Binder substitutions on a DUF4326 domain: an arginine-rich groove beside a tryptophan

The target is a DUF4326 domain-containing protein from Nocardia, and the site poses a mixed problem. Arginines call for acidic partners, a tryptophan, an isoleucine and a proline offer greasy surface, and a small-residue loop exposes backbone that wants hydrogen bonds. A binder has to serve all three without crowding any of them. Every structure and every binding outcome here comes from a model; nothing was measured.

Target sequence: MPKRVQLTHDQSWNADDRTVIVAEPSRWANPFRAGAHPGATRAAVTDQFRDWLIYSDDAKAAATRAALPELRGMDLACWCAPGSPCHGDVLLALANDENEDRAAG

The starting binder is a 75-residue, three-helix miniprotein: SAREEFLIFYMHMFGHAYNSADEDPAAALRANAALDELKVLYDAADKLSDAEFEAKFEKIYEKYKDDHETFLKNN

Modelled complex:
Amino acid sequence: MPKRVQLTHDQSWNADDRTVIVAEPSRWANPFRAGAHPGATRAAVTDQFRDWLIYSDDAKAAATRAALPELRGMDLACWCAPGSPCHGDVLLALANDENEDRAAG
Amino acid sequence: SAREEFLIFYMHMFGHAYNSADEDPAAALRANAALDELKVLYDAADKLSDAEFEAKFEKIYEKYKDDHETFLKNN
Repeated sequence: MPKRVQLTHDQSWNADDRTVIVAEPSRWANPFRAGAHPGATRAAVTDQFRDWLIYSDDAKAAATRAALPELRGMDLACWCAPGSPCHGDVLLALANDENEDRAAG
Repeated sequence: SAREEFLIFYMHMFGHAYNSADEDPAAALRANAALDELKVLYDAADKLSDAEFEAKFEKIYEKYKDDHETFLKNN
């Protein structure tokens, strides 16, 4: 089962493994930065990421959405603590969602 | 190399911002300031010699090294 993995500072990760790094500066990073202003909680920026990735006409959102199949079956690595809201959870769910291609209307 | 160390530091500061965001907004703001500077260098990296890159990275690192140590201690 693909899962979110917490990075630690004493690990190094290769793009060639079954693990994809989704922390900035990765192309998979959340453009809504947690802590950038008082309202930017982890939960808030995760929700913004989900809405942006699913619904936005922004060119970057569309490109990221189209690339989601690349993440299918891959573990996704980020610094986020287990149980904390994280954009990696959004990516994991959307990349591995067998029932939802976003085209089911 | 300095470019590899830079990418590791960049990922660490992203983690620091994210993990501090709810509990320590002041730390998260400093980490986000670091990320702004790191992104500028990241975007310019292919146009810089190794020496120029290293000098610019060192300036950023010196500014935020205490924040980085806090991240390493807690993660």

In the starting model, helix 1 does most of the work. The binder's Y10, M11, H12 and F14 cover the target's I21, A23, E24, P25 and W79, while Y18, N19, D22 and E23 gather around the target's R42. Helix 2 places N32, L35 and D36 by R33 and the A34-G35-A36 loop. Helix 3 adds F71 against W79 and L72 against H9. Each round below alters the current parent, and a variant becomes the new parent only if it is predicted to improve on it.

The first round is A51→K, on helix 3. It scores level with the parent, which stays. Neither the alanine nor the lysine has a steady contact with the target, so the new charge probably has nothing to act on.

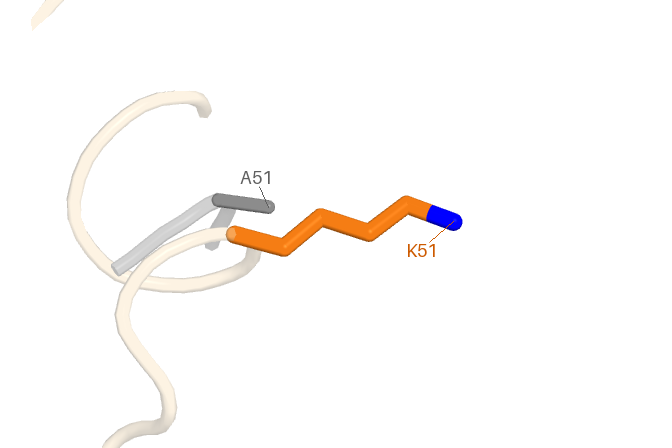
A51→K on the binder, old side chain gray and new one orange, with no target residue (blue) close enough to be drawn. In every panel, a dashed line is a polar contact in that particular model; the discussion ignores those that don't recur across predictions.

Next is E58→L, also on helix 3. The prediction again shows no real difference, and the parent is kept. Position 58 touches nothing on the target before or after. Y10 loses its contacts with the target's E24 in this model, but that shift has no visible effect on the ranking.

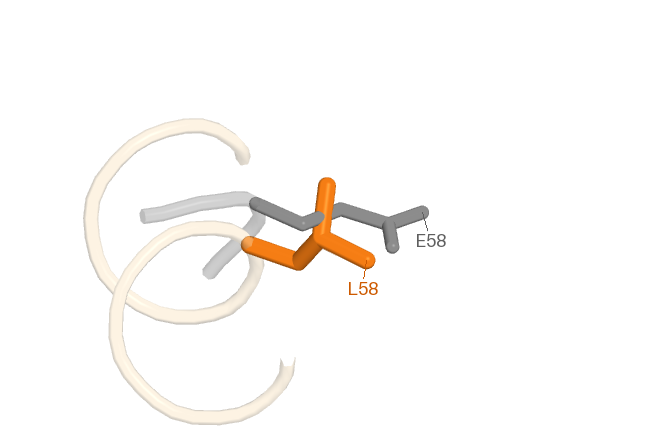
E58→L on the binder, with no target residue close enough to be drawn.

The substitution N32→Y, on helix 2, is predicted to bind better and becomes the parent. N32 packs against the target's R33 and A36, and its side chain hydrogen-bonds to the backbone of A34 and G35. Y32 keeps only the A34 bond but packs along R33, A34, G35 and A36. The larger aromatic surface may repay the lost hydrogen bond.

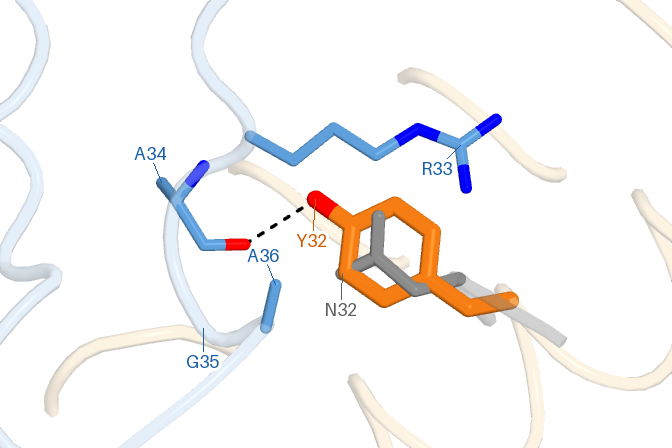
N32→Y on the binder, with the target's R33, A34, G35 and A36.

With Y32 in place, D22→E on helix 1 is inferior by the score, so the parent stands. D22 packs on the target's T41 and R42, forms a salt bridge with R42 and hydrogen-bonds to its backbone. E22 keeps all of that. The charge is unchanged, so the longer side chain may simply fit less well; N19's backbone bond to R42 and A28's packing on G35 do disappear.

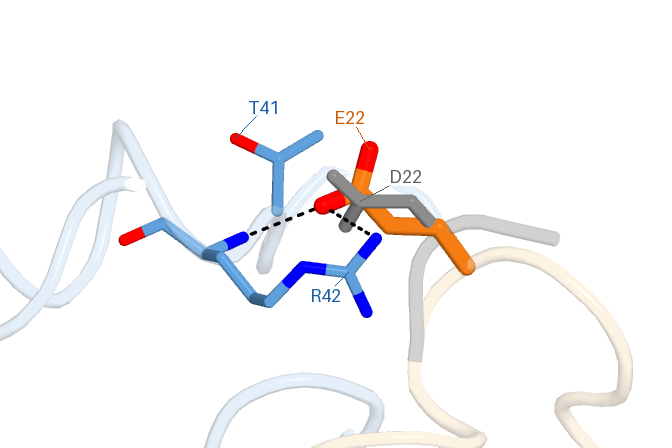
D22→E on the binder, with the target's T41 and R42.

Three substitutions come together in the next round: Y18→R + D22→M + Y32→K. The predicted effect is strongly negative, and the parent is retained. Y18 contacts A34, R42, C80, T46 and the backbone of P85; D22 holds R42; Y32 lies along the R33 loop. The model finds no placement of the triple variant it can trust, so its new contacts can't be read. Adding two positive charges near target arginines while removing a negative one is a likely problem, but the three effects can't be separated.

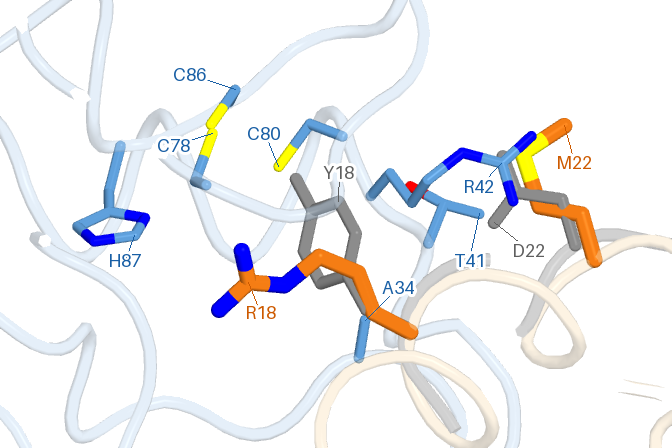
Y18→R + D22→M laid onto the earlier design's pose, with the target's A34, T41, R42, C78, C80, C86 and H87.

D22→K alone also falls far behind in the prediction, leaving the parent unchanged. All of D22's contacts with T41 and R42 vanish, and K22 makes no steady ones in return. E23 loses its salt bridge with R42 as well. Like charges repel, which plausibly accounts for the damage; some added packing by H12 on H9 and F14 on A23 doesn't make up for it.

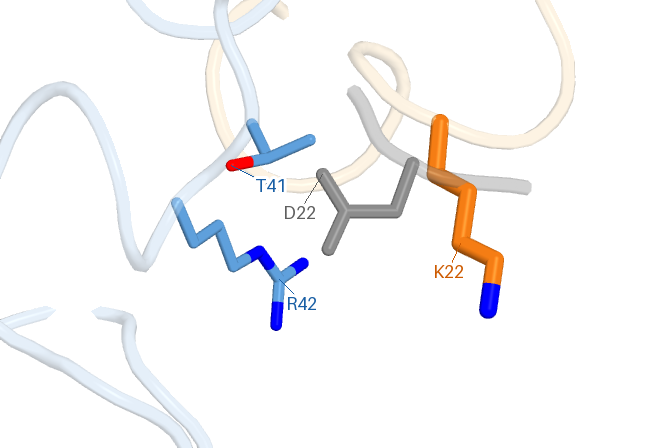
D22→K on the binder, with the target's T41 and R42.

On helix 3, F71→L is predicted to bind worse, and the parent remains. F71 packs on the target's W79, whereas L71 reaches nothing steadily. Leucine is smaller and lacks the aromatic ring, which may be why the contact goes. H12 picks up a hydrogen bond and packing with H9, evidently not enough to compensate.

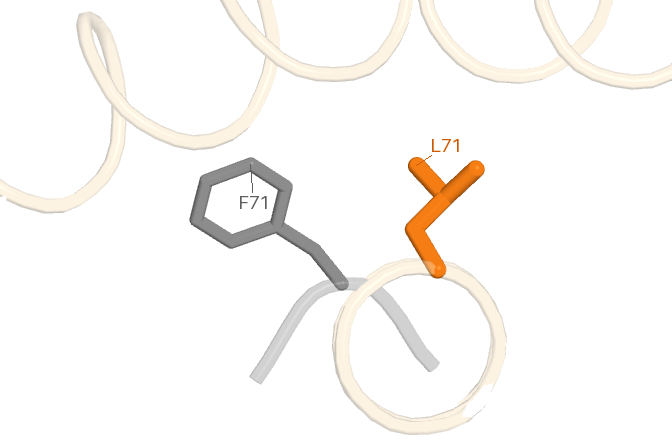
F71→L, with the old binder laid onto the new pose and no target residue close enough to be drawn.

Back on helix 1, G15→F leaves the modelled interaction much weaker, and the parent holds. G15 comes only marginally near W79, while F15 packs on it directly. That gain coincides with F71 losing its own packing on W79 and N19 its hydrogen bond to the W79 backbone. A bulky ring probably takes space the neighboring contacts need.

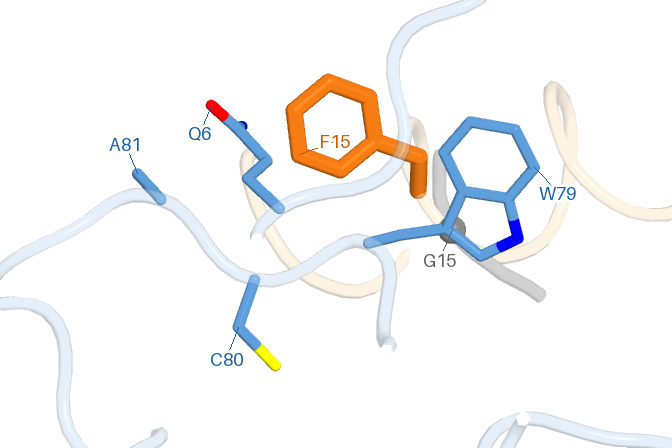
G15→F on the binder, with the target's Q6, W79, C80 and A81.

L72→F, near the end of helix 3, comes out behind the parent, which is not replaced. Both side chains pack on the target's H9, and the variant even adds H12 and F71 contacts there. On the other side, A28 lets go of G35 and Y32 of A36. Perhaps the larger ring shifts the binder slightly, at helix 2's expense.

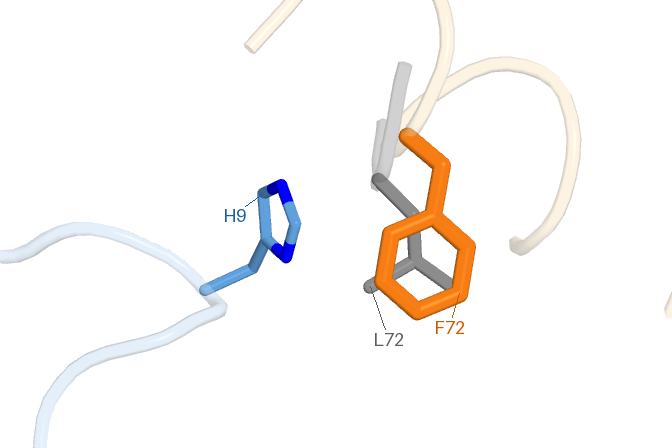
L72→F on the binder, with the target's H9.

Another triple follows: A21→Y + D22→Q + A28→G, spanning helices 1 and 2. By the score it is far inferior, and the parent carries on. A21 packs on A34, and Y21 extends to G35 and R42 with a hydrogen bond to R42. Q22 keeps one hydrogen bond to R42 but has no charge for a salt bridge, and G28 no longer packs on G35. The missing charge is a plausible contributor, though nothing here isolates it from the other two changes.

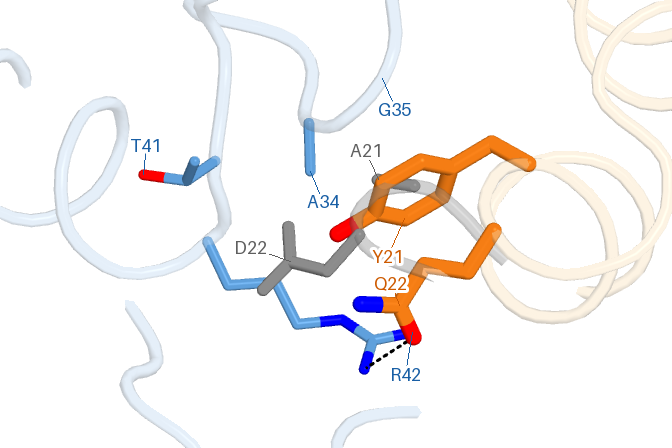
A21→Y + D22→Q on the binder, with the target's A34, G35, T41 and R42.

L72→Y is predicted to bind less well than the parent, so L72 stays. Y72 still packs on H9, and M11 gains contacts with the target's S12 and I21. As with phenylalanine, the A28 and Y32 contacts on the small-residue loop drop out. The common factor is a bigger ring at 72, which may be a poor fit.

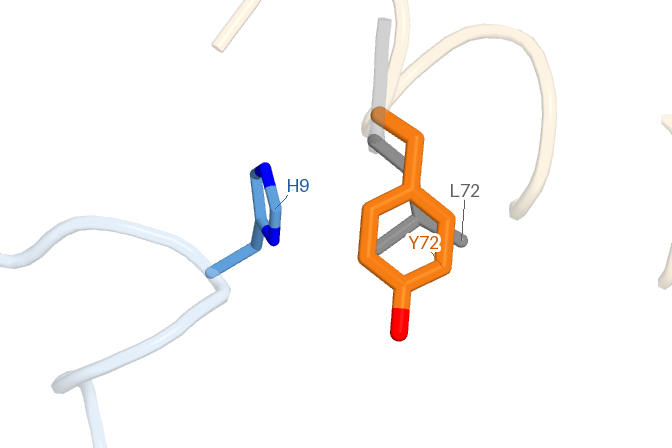
L72→Y on the binder, with the target's H9.

The next round combines M11→L + F14→S on helix 1 with T70→V on helix 3. The combination comes out ahead and becomes the parent. M11 packs on W79, and L11 packs on both I21 and W79, keeping the backbone bond to W79. F14 only packs on E24; S14 keeps that contact and adds hydrogen bonds to the E24 backbone and to W79. Position 70 touches nothing in either version. A small polar group may suit the E24 edge better than a phenyl ring, but the credit can't be divided.

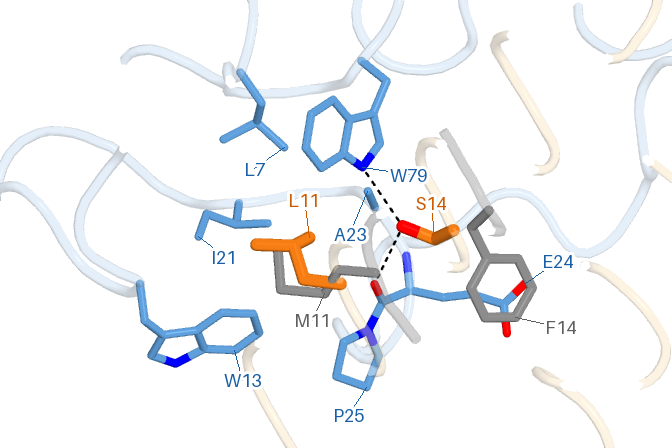
M11→L + F14→S on the binder, with the target's L7, W13, I21, A23, E24, P25 and W79.

On this new parent, Y10→H is markedly worse in the prediction and is not carried forward. Y10 packs on the target's P25, and so does H10. Histidine is smaller and more polar, so it may cover the proline less well, and Y42's packing on P25 is also gone. These contacts alone don't explain so large a drop.

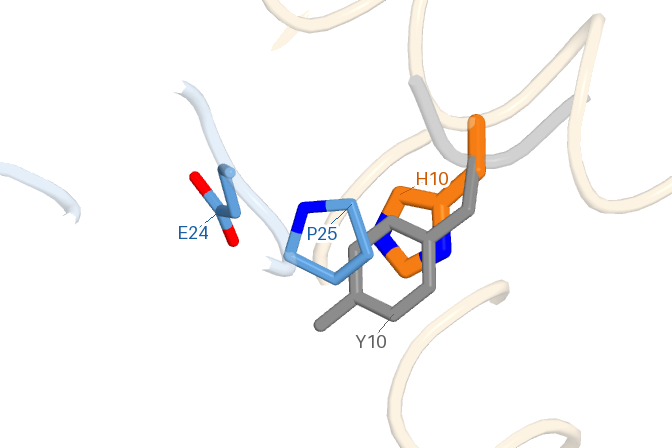
Y10→H on the binder, with the target's E24 and P25.

Then comes Y32→N, the reverse of an earlier substitution. It is predicted to improve binding, and this version, with N32, is the new parent. Y32 packs on R33 and A34 and bonds to the A34 backbone; N32 packs on R33 and A36 and its side chain reaches the backbone of both A34 and G35. Y10 also regains its E24 contacts. The preference at 32 therefore seems to depend on the rest of the binder, here the changes at 11, 14 and 70.

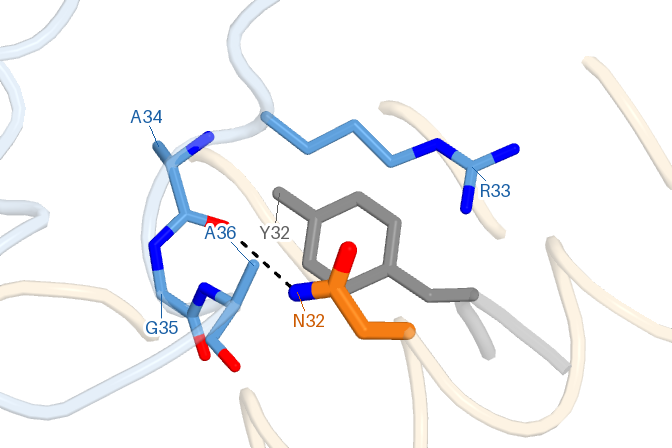
Y32→N on the binder, with the target's R33, A34, G35 and A36.

For H12→W on helix 1, the modelled interaction weakens sharply and the parent stays put. H12 and W12 both pack on the target's H9 and W79, so the contact list offers no explanation. Tryptophan's much greater bulk is a reasonable suspect, no more.

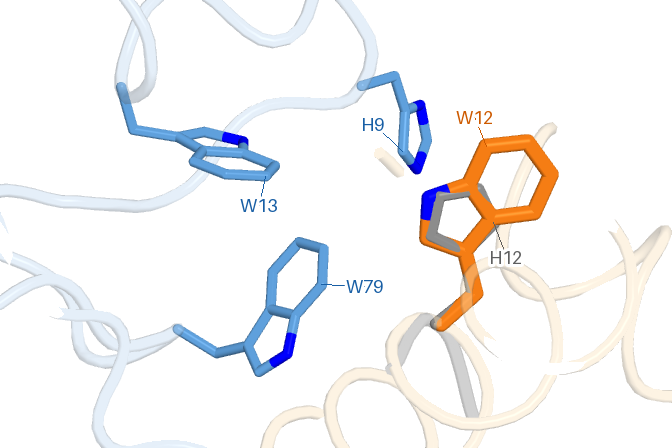
H12→W on the binder, with the target's H9, W13 and W79.

The round L11→Q + L35→Q + L72→I touches all three helices and lands far behind the parent, which is kept. Q11 holds on to W13 and W79 but drops I21 and A23. Q35 still packs on R33, and I72 still packs on H9. Y10 and S14 also lose hydrogen bonds at E24. Putting a polar side chain against the greasy I21 patch is a likely cost, though the three changes can't be told apart.

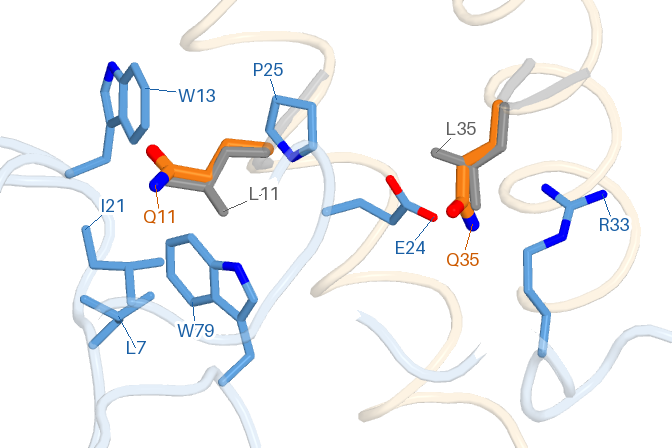
L11→Q + L35→Q on the binder, with the target's L7, W13, I21, E24, P25, R33 and W79.

G15→I gives another strongly negative predicted effect, and G15 remains in the parent. I15 packs on H9 and W79, where glycine barely reached. Meanwhile L11 loses I21, A23 and its backbone bond to W79. As with phenylalanine, added bulk at 15 appears to displace better contacts nearby.

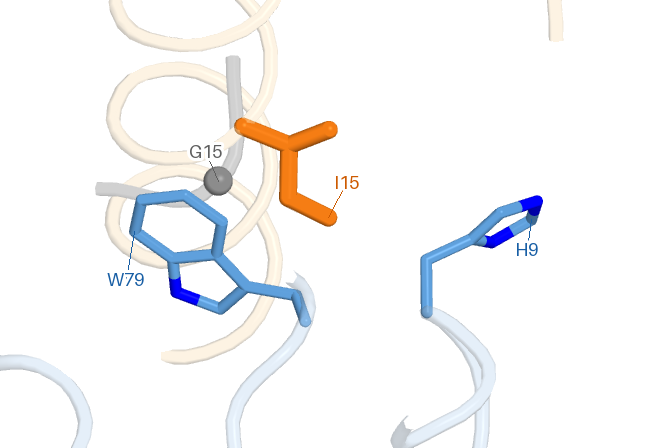
G15→I on the binder, with the target's H9 and W79.

Y18→M, on helix 1, is superior by the score and takes over as parent. Y18 packs on A34, R42 and C80, and its side chain bonds to the P85 backbone. M18 gives up A34 and P85 but still packs on R42 and C80, with its backbone bond to R42 intact. N19 now packs on W79 and bonds to its backbone. A flexible, nonpolar side chain may suit this spot while letting N19 settle.

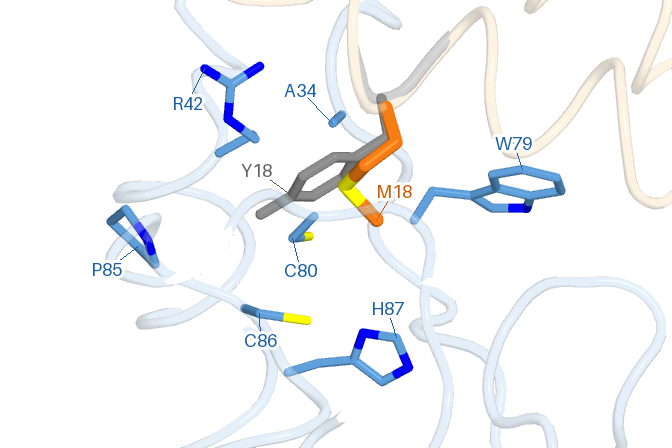
Y18→M on the binder, with the target's A34, R42, W79, C80, P85, C86 and H87.

That variant is the overall best, and it is predicted to bind far better than the starting design. It differs from the start by M11→L, F14→S, Y18→M and T70→V, with N32 back as it began: SAREEFLIFYLHMSGHAMNSADEDPAAALRANAALDELKVLYDAADKLSDAEFEAKFEKIYEKYKDDHEVFLKNN

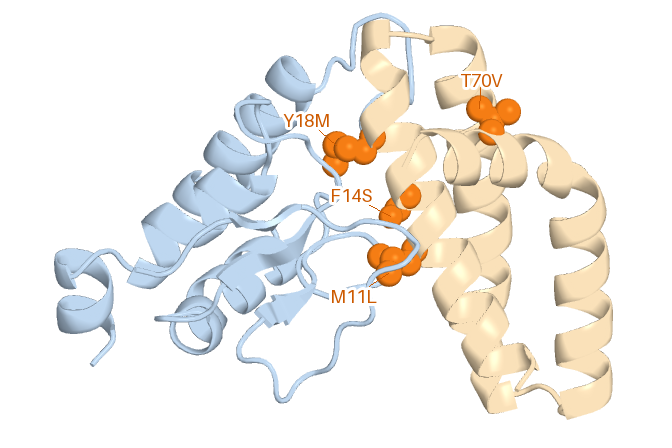
The whole final complex, target pale blue and binder pale orange, with the side chains that differ from the start as orange spheres.

What does this target want from a binder? The predictions favor an acid facing R42, specifically aspartate at 22: glutamate is worse, lysine far worse, and the combinations carrying methionine or glutamine there also fail badly. E23 and D36 supply further salt bridges to R42 and R33, though neither was varied. Against I21, A23 and W79 they favor a compact greasy residue such as L11, with the caveat that leucine arrived, and glutamine failed, only alongside other changes. S14 at the E24 edge carries the same caveat.

Y10 looks worth keeping over P25 and E24, as does H12 between H9 and W79. F71 is preferred to leucine beside W79, and L72 to larger aromatics on H9. M18 outdoes tyrosine near R42 and C80. Position 32 needs something that can bond to the loop backbone while packing on R33; asparagine or tyrosine can serve, depending on the surrounding sequence.

The things to avoid are positive charge facing the arginines, bulk at G15, and judging a substitution by its own contacts alone. Several variants keep or even add contacts at the altered position and still rank lower. Changes at 51 and 58, away from the interface, make little predicted difference.